# Nanobody Design Against a Pleurotus MIT Domain-Containing Protein

The target is an MIT domain-containing protein from Pleurotus.

Target sequence: MHGAEKGTLQQALSMAQEAVKLDTAKDSHGAVRAYIQSIKTLDTVIQRLTSSSQPDELQRVTSIRDTYIERVKLLSQRYSIPNEFNPQSQS

Starting nanobody, numbered sequentially along its chain: EVQLVESGGGLVQAGGSLGLSCSASGLIFSYAVMGWYRQAPGKQREFVARILLRGSTTYADTVKGRFTISRDNAKNTVYLQMNSLKPEDTAVYYCSSLTLLFQEYWGQGTLVTVSS

This is the structural model for those sequences.
């Protein structure tokens, strides 16, 4: 992993640490916001890993990004939190 | 302490089937990405299958259509059903977990031998 990718991954990890803390504390709105920030940062890492032919790390990072998306969808649906992964619930 | 314990390995003839299971403790199972890797003698460990929190799966090309990963969050258990086994599937199979903070945990492995 190159230095720029490593720095960006560390930013995504820092955001994820906040998200997990908020998730554990049952602050679902806060957790969703923090997970989404981490997802966006991980998208940058994934683009760079794809370009630099690092398939093992790409697979690892992609699985985590997808896991954050699944968690965002679950929390957003359960607590009716609109976002790009849960666009709108109708009443 | 996180512990992953595989079971179900053994000797099977080519074309046969075998089911592996992996029991997890010491982690929040429903928050973990679970997976299976394998290592054949003299080779590097390779990815086999992965299952995400809500059941989305990914497979190595070499096992697609023959292997199925599944999870039971109530039992903290992940499974690998292996069908149409080939001698090249012979390996030590490892259960893995990957936390939301990129921490990886591994089992000790279970040997699967596929005879021709």
């Amino acid at each position: 992993m190159h230095g720029a990718e490593k720095g960006t991954l560390q930013q995504a990890l820092s955001m994820a640490q906040e998200a997990v803390k908020l998730d554990t504390a049952k602050d679902s709105h806060g957790a969703v916001r923090a997970y989404i920030q981490s997802i966006k940062t991980l998208d940058t890492v994934i683009q760079r890993l794809t370009s630099s032919s690092q398939p093992d790390e790409l697979q690892r990072v992609t699985s985590i990004r997808d896991t954050y998306i699944e968690r965002v969808k679950l929390l957003s649906q359960r607590y009716s939190i609109p976002n790009e992964f849960n666009p709108q619930s109708q009443s | 302490e996180v512990q992953l314990v595989e079971s179900g390995g053994g000797l099977v003839q080519a074309g046969g089937s075998l089911g592996l299971s992996c029991s997890a403790s010491g982690l929040i199972f429903s928050y973990a990405v679970m997976g299976w890797y394998r290592q054949a003698p003299g080779k590097q460990r390779e990815f086999v299958a992965r299952i995400l929190l809500r059941g989305s799966t990914t497979y190595a090309d070499t096992v697609k259509g023959r292997f199925t990963i599944s999870r039971d969050n109530a039992k903290n258990t992940v499974y690998l059903q292996m069908n149409s086994l080939k001698p090249e599937d012979t390996a030590v199979y490892y259960c893995s977990s990957l936390t939301l903070l990129f921490q990886e945990y591994w089992g000790q492995g279970t040997l699967v031998t596929v005879s021709s």

Every structure and every statement about binding here comes from computation, not measurement.

## 1. L98G

In the binder's CDR3 loop, L98 rests against the target's R60 and I64. What happens if L98G removes its side chain?

Prediction: The replacement is expected to reduce affinity, and the variant has no reliable bound pose. Glycine probably leaves a gap against the target helix and loosens the loop. The starting design stays.

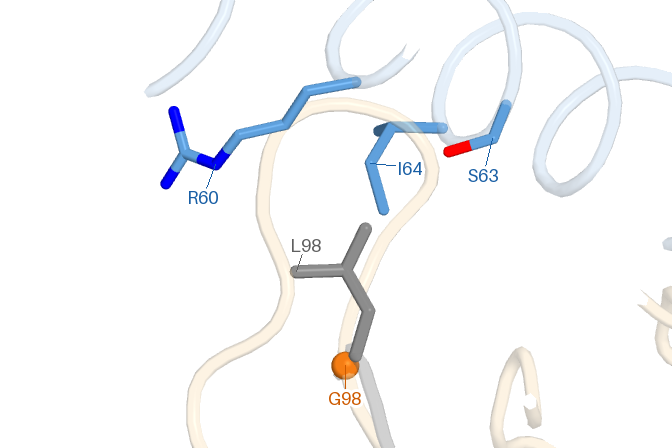
L98G is laid onto the earlier design's pose near target R60, S63 and I64, with the old side chain gray, the new residue orange and the target blue. In every panel, a dashed line is a polar contact in that particular model; a bond that most other predictions lack is treated as absent in the text.

## 2. L100V

The binder's L100, also in CDR3, touches target V20, T67 and Y68, and its backbone hydrogen-bonds to Y68. Can the smaller valine of L100V do the same job?

Prediction: Lower affinity is expected, with no dependable pose, so leucine stays. Valine is shorter and branches next to the backbone, which may spoil the fit.

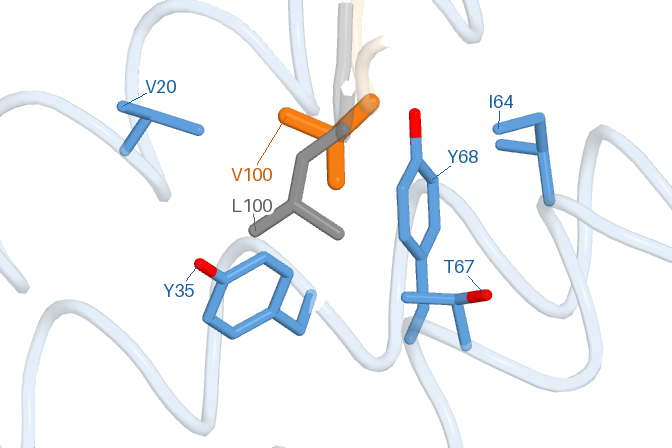
L100V is shown with target V20, Y35, I64, T67 and Y68.

## 3. Y31L/L98M/L101M

In CDR1, the binder's Y31 hydrogen-bonds to target D23. Its L98 meets target R60 and I64, while L101 in CDR3 lies against L13, A16 and Q17. How does Y31L/L98M/L101M fare?

Prediction: The combination is expected to reduce affinity and is dropped. Its placement is uncertain. Flexible methionines may fit less snugly than leucines, and position 31 gives up its hydroxyl, but no single replacement can be blamed.

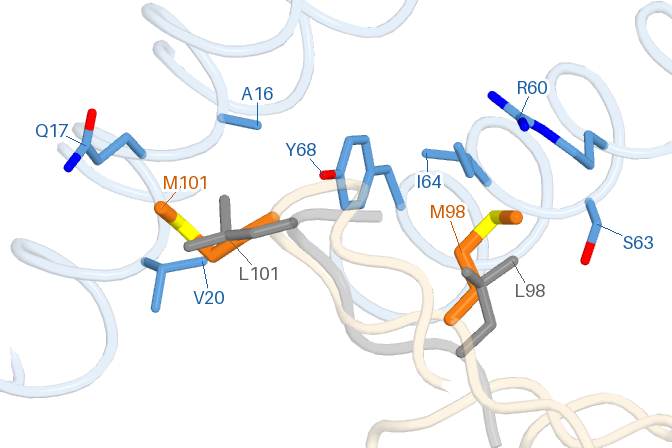
L98M and L101M appear with target A16, Q17, V20, R60, S63, I64 and Y68.

## 4. L53K/L100Y/F102I

The binder's L53, in CDR2, touches target T67 and makes a backbone hydrogen bond to E70. In CDR3, L100 meets target V20, T67 and Y68, and F102 sits among L9, L42, V61 and I64. What follows from L53K/L100Y/F102I?

Prediction: Affinity is expected to fall, no convincing pose emerges, and the starting design remains. Adding a charge, enlarging one side chain and shrinking another could each disturb hydrophobic packing.

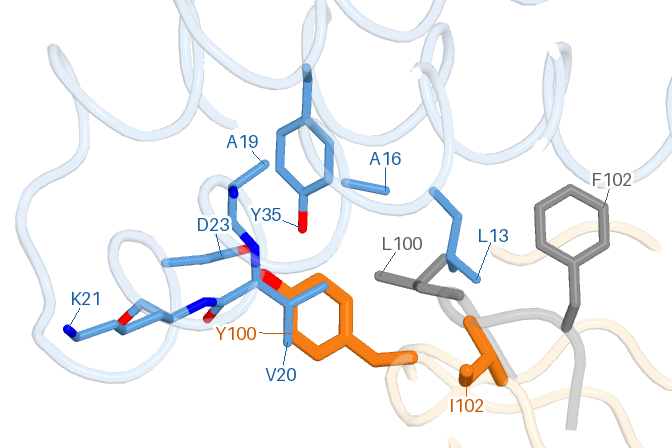
L100Y and F102I are laid onto the earlier design's pose near target L13, A16, V20, D23 and Y35.

## 5. Y31S/L53I/R54L

The binder's Y31 bonds to target D23, and L53 touches T67. In CDR2, R54 lies along target E70, which hydrogen-bonds to the backbone of both L53 and R54. Does Y31S/L53I/R54L shift the balance?

Prediction: Affinity is expected to stay about the same, and the variant is not adopted. S31 has no lasting contact, I53 touches target T67, E70 and R71, L54 lies along E70, and F102 gains target L13. Both backbone bonds survive, which may explain the tolerance, although gains and losses could also cancel.

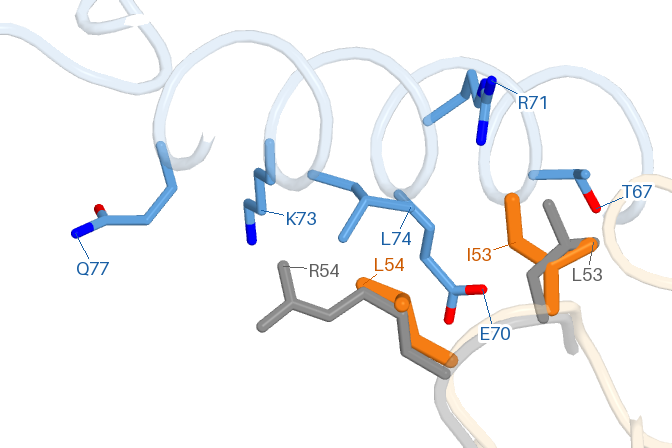
L53I and R54L are shown with target T67, E70, R71 and L74.

## 6. L52H

The binder's L52, in CDR2, lies against target D66 and E70. Do these acidic neighbors prefer the polar ring of L52H?

Prediction: Histidine is expected to reduce affinity, leaving the pose in doubt, and is discarded. Acidic side chains also have nonpolar carbons, and leucine may fit against these better than a polar ring does.

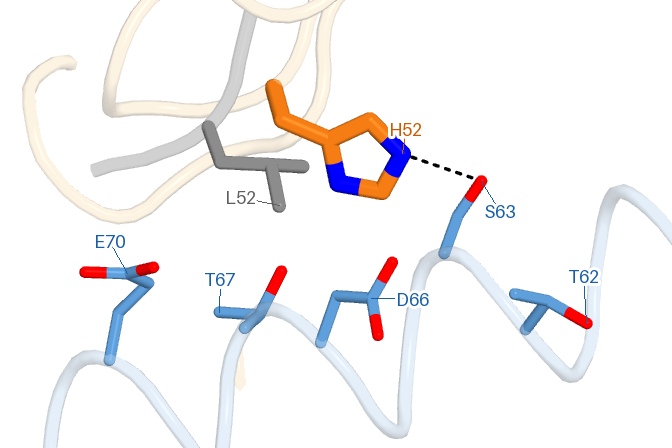
L52H appears beside target T62, S63, D66, T67 and E70.

## 7. L100I

The binder's L100 nestles against target V20, T67 and Y68. L100I preserves its size and hydrophobicity but moves the branch point. Does that matter?

Prediction: A loss of affinity is expected, without a trustworthy pose, so L100 remains. Together with the valine result, this suggests that the site needs leucine's shape and tolerates branching beside the backbone poorly.

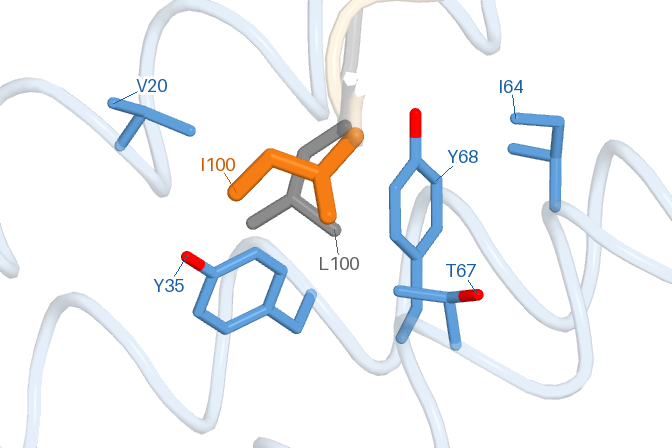
L100I is shown with target V20, Y35, I64, T67 and Y68.

## 8. F102L

The ring of the binder's F102 contacts target L9, L42, V61 and I64. Is the aliphatic side chain of F102L a match for these aliphatic neighbors?

Prediction: F102L is expected to reduce affinity, and its position on the target is unresolved. Leucine probably fills less of this hydrophobic pocket than a broad ring does. The starting design is still the best design so far.

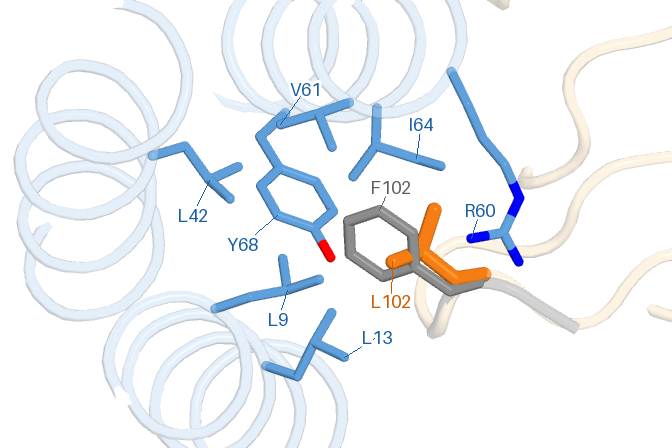
F102L appears among target L9, L13, L42, R60, V61, I64 and Y68.

## 9. E104Q

In CDR3, the binder's E104 forms a salt bridge with target R60. What does E104Q do by removing the charge at nearly constant size?

Prediction: It is expected to enhance affinity, and the variant becomes the best design so far. Q104 still rests against R60, and F102 gains contact with target L13. The contacts do not fully explain the result. An exposed salt bridge can be worth little, and a neutral residue may suit the nearby acidic D56 and E57 of the target.

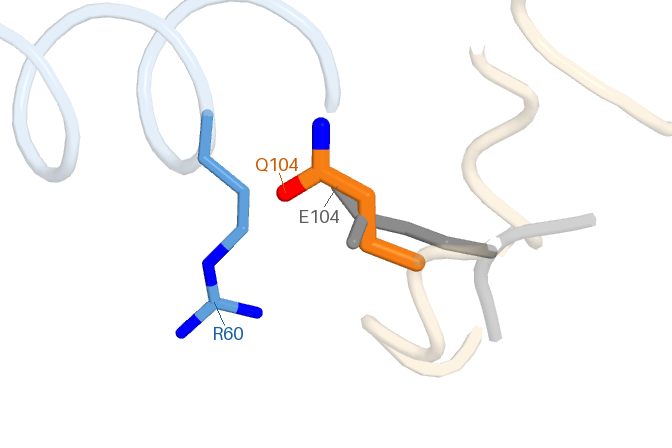
E104Q is shown with target R60.

## 10. R54N/T99M/F102L

With Q104 in place, the binder's R54 touches target E70 and L74, and T99 in CDR3 grazes I64. F102 contacts target L9, L13, L42, R60, V61 and I64, with a backbone bond to R60. How does R54N/T99M/F102L compare?

Prediction: A large drop in affinity is expected, with no reliable pose, and the variant is set aside. F102L is a plausible contributor, given its result alone, but the other replacements are not tested separately.

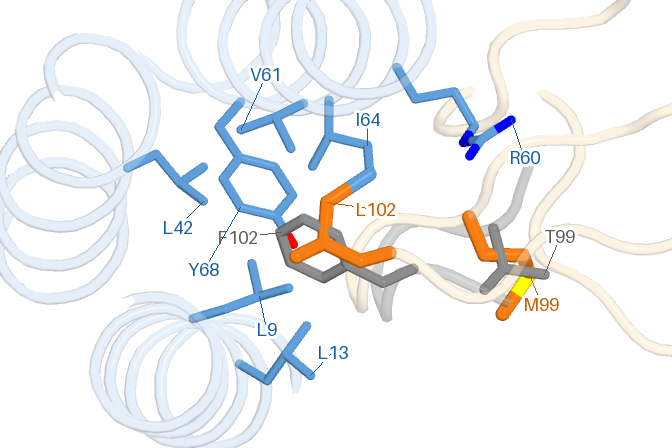
F102L and T99M appear with target L9, L13, L42, R60, V61, I64 and Y68.

## 11. L52R

The binder's L52 still lies against target D66 and E70. What comes of offering them a positive charge with L52R?

Prediction: Arginine is expected to reduce affinity sharply, and no credible pose is found. As with histidine, the compact nonpolar fit of leucine seems to matter more than a possible polar partnership. L52 stays.

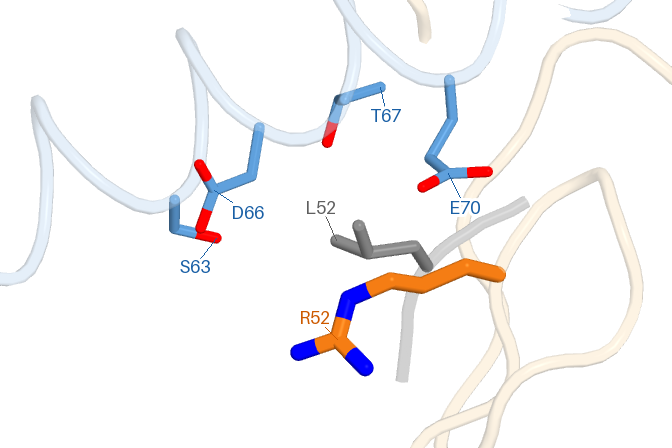
L52R is shown beside target S63, D66, T67 and E70.

## 12. R54E

The binder's R54 rests on target E70 and L74. What is the effect of reversing its charge with R54E?

Prediction: Higher affinity is expected, and E54 joins Q104 in the best design so far. E54 only brushes target E70, R71 and L74, while the binder's S56 gains a hydrogen bond to E70. Removing a positive charge near target R71 may help, but such light contacts leave the reason uncertain.

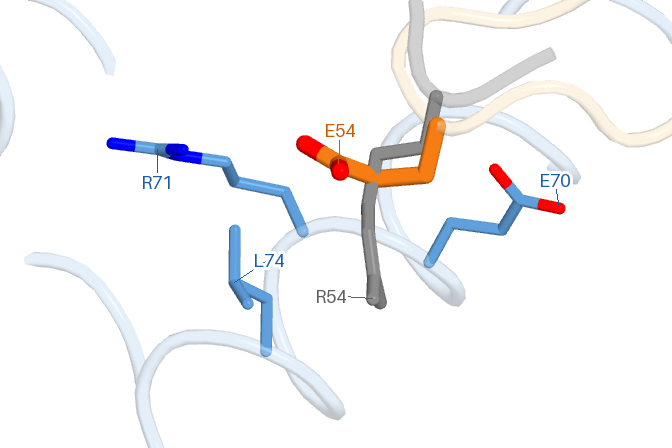
R54E appears with target E70, R71 and L74.

## 13. V33T

In CDR1, the binder's V33 makes only glancing contact with target S63 and T67. V33T exchanges a methyl group for a hydroxyl. How does the interface respond?

Prediction: The replacement is expected to enhance affinity and is carried forward. T33 hydrogen-bonds to target T67, likely supplying a polar partner without extra bulk. The binder's L53 and E54 gain backbone bonds to target E70, and E54 settles against it. Meanwhile, the binder's S56 loses its bond to E70, L100 loses T67, and L101 loses L13.

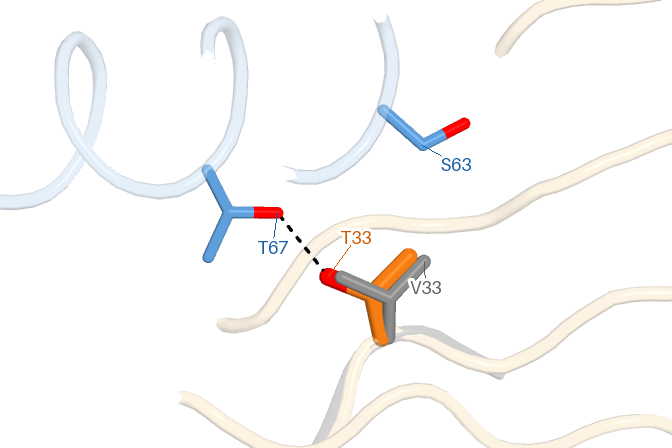
V33T is shown with target S63 and T67.

## 14. Y31K

The binder's Y31 now just skims target R71. What happens when Y31K puts a lysine there?

Prediction: Affinity is expected to fall steeply, so Y31 is retained. K31 makes no stable contact. The binder's F102 loses its packing against target R60 and V61 and gains A12 and L42, while L101 gains A16. Since serine is tolerated here in an earlier combination, repulsion from target R71 is a likelier cause than loss of the ring.

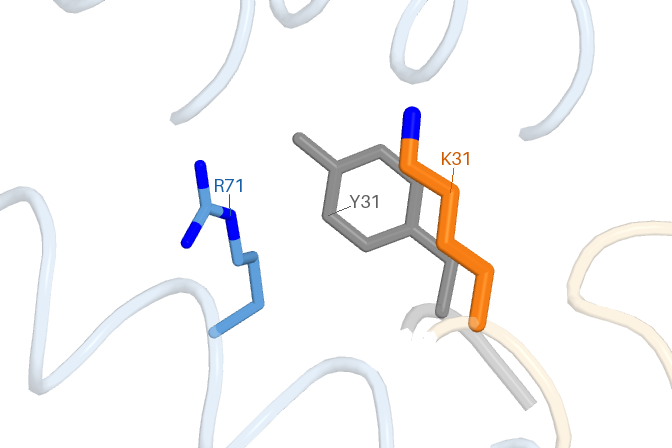
Y31K appears near target R71.

## 15. L98Q

The binder's L98 now contacts target R60, S63 and I64. Does this partly polar patch suit the amide of L98Q?

Prediction: Glutamine is expected to reduce affinity greatly and yields no dependable pose, so leucine stays. Read alongside glycine and the methionine combination, this suggests a need for a well-fitted nonpolar side chain against I64 and the carbon stem of R60.

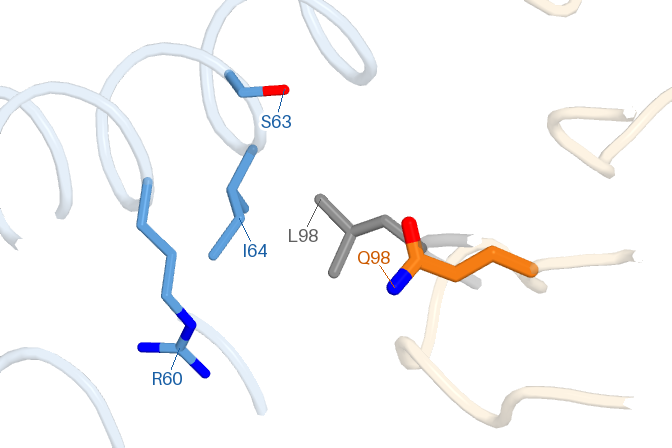
L98Q is shown with target R60, S63 and I64.

## 16. I28T/S56G/F102Y

The binder's I28, in CDR1, has no persistent target contact, and S56, in CDR2, grazes target E70. F102 touches target L9, L13, R60, V61 and I64, with a backbone bond to R60. What does I28T/S56G/F102Y bring?

Prediction: Together, the replacements are expected to enhance affinity, and they are kept. Y102 preserves the ring's contacts and adds a hydrogen bond to target E57. T28 stays clear of the target, G56 still grazes E70, and the binder's R50 loses its packing against S63. The new hydroxyl is an appealing explanation, but no variant isolates it.

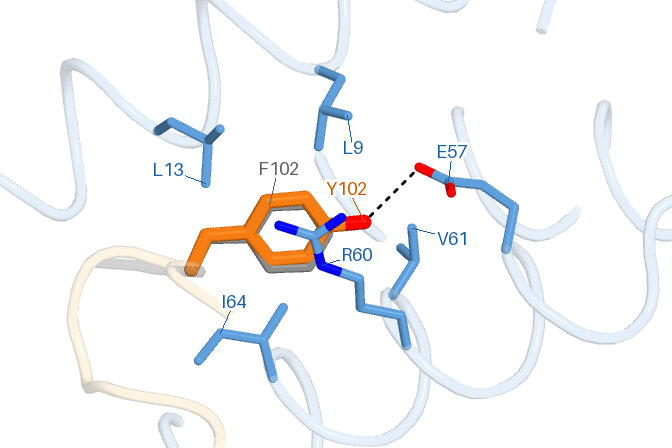
F102Y appears among target L9, L13, E57, R60, V61 and I64.

## What This Target Wants

The best design overall carries I28T/V33T/R54E/S56G/F102Y/E104Q. It has a confidently modelled interface and is expected to enhance affinity greatly over the start.

Final sequence: EVQLVESGGGLVQAGGSLGLSCSASGLTFSYATMGWYRQAPGKQREFVARILLEGGTTYADTVKGRFTISRDNAKNTVYLQMNSLKPEDTAVYYCSSLTLLYQQYWGQGTLVTVSS

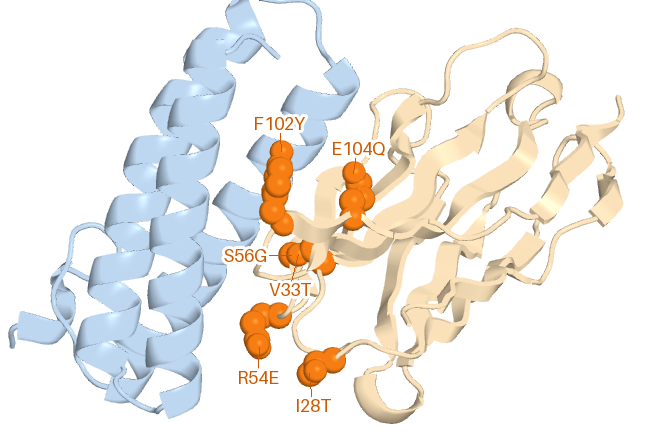
The final complex shows the target in pale blue and the binder in pale orange, with side chains that differ from the start as orange spheres.

The predictions favor a closely fitted hydrophobic CDR3 against the target's helices. That means leucine at binder position 98 against target R60, S63 and I64, leucine at 100 against V20 and Y68, and an aromatic ring at 102 among L9, L13, V61 and I64, where tyrosine also reaches E57. The binder's L101 covers target Q17 and V20, though it is never varied alone.

Around this core, the predictions favor binder L52 against target D66 and E70, T33 bonding to T67, neutral Q104 beside R60, and glutamate over arginine at 54. The backbone of binder positions 53 and 54 holds target E70. Untested binder residues contribute to the model too: R45 pairs with target D56, F47 touches Q59, and R50 bonds to S63 and D66.

The predictions disfavor glycine or glutamine at binder position 98, valine or isoleucine at 100, leucine at 102, histidine or arginine at 52, and lysine at 31. Opposite charge alone is a poor guide on this surface, where shape and well-placed hydrogen bonds appear to count for more.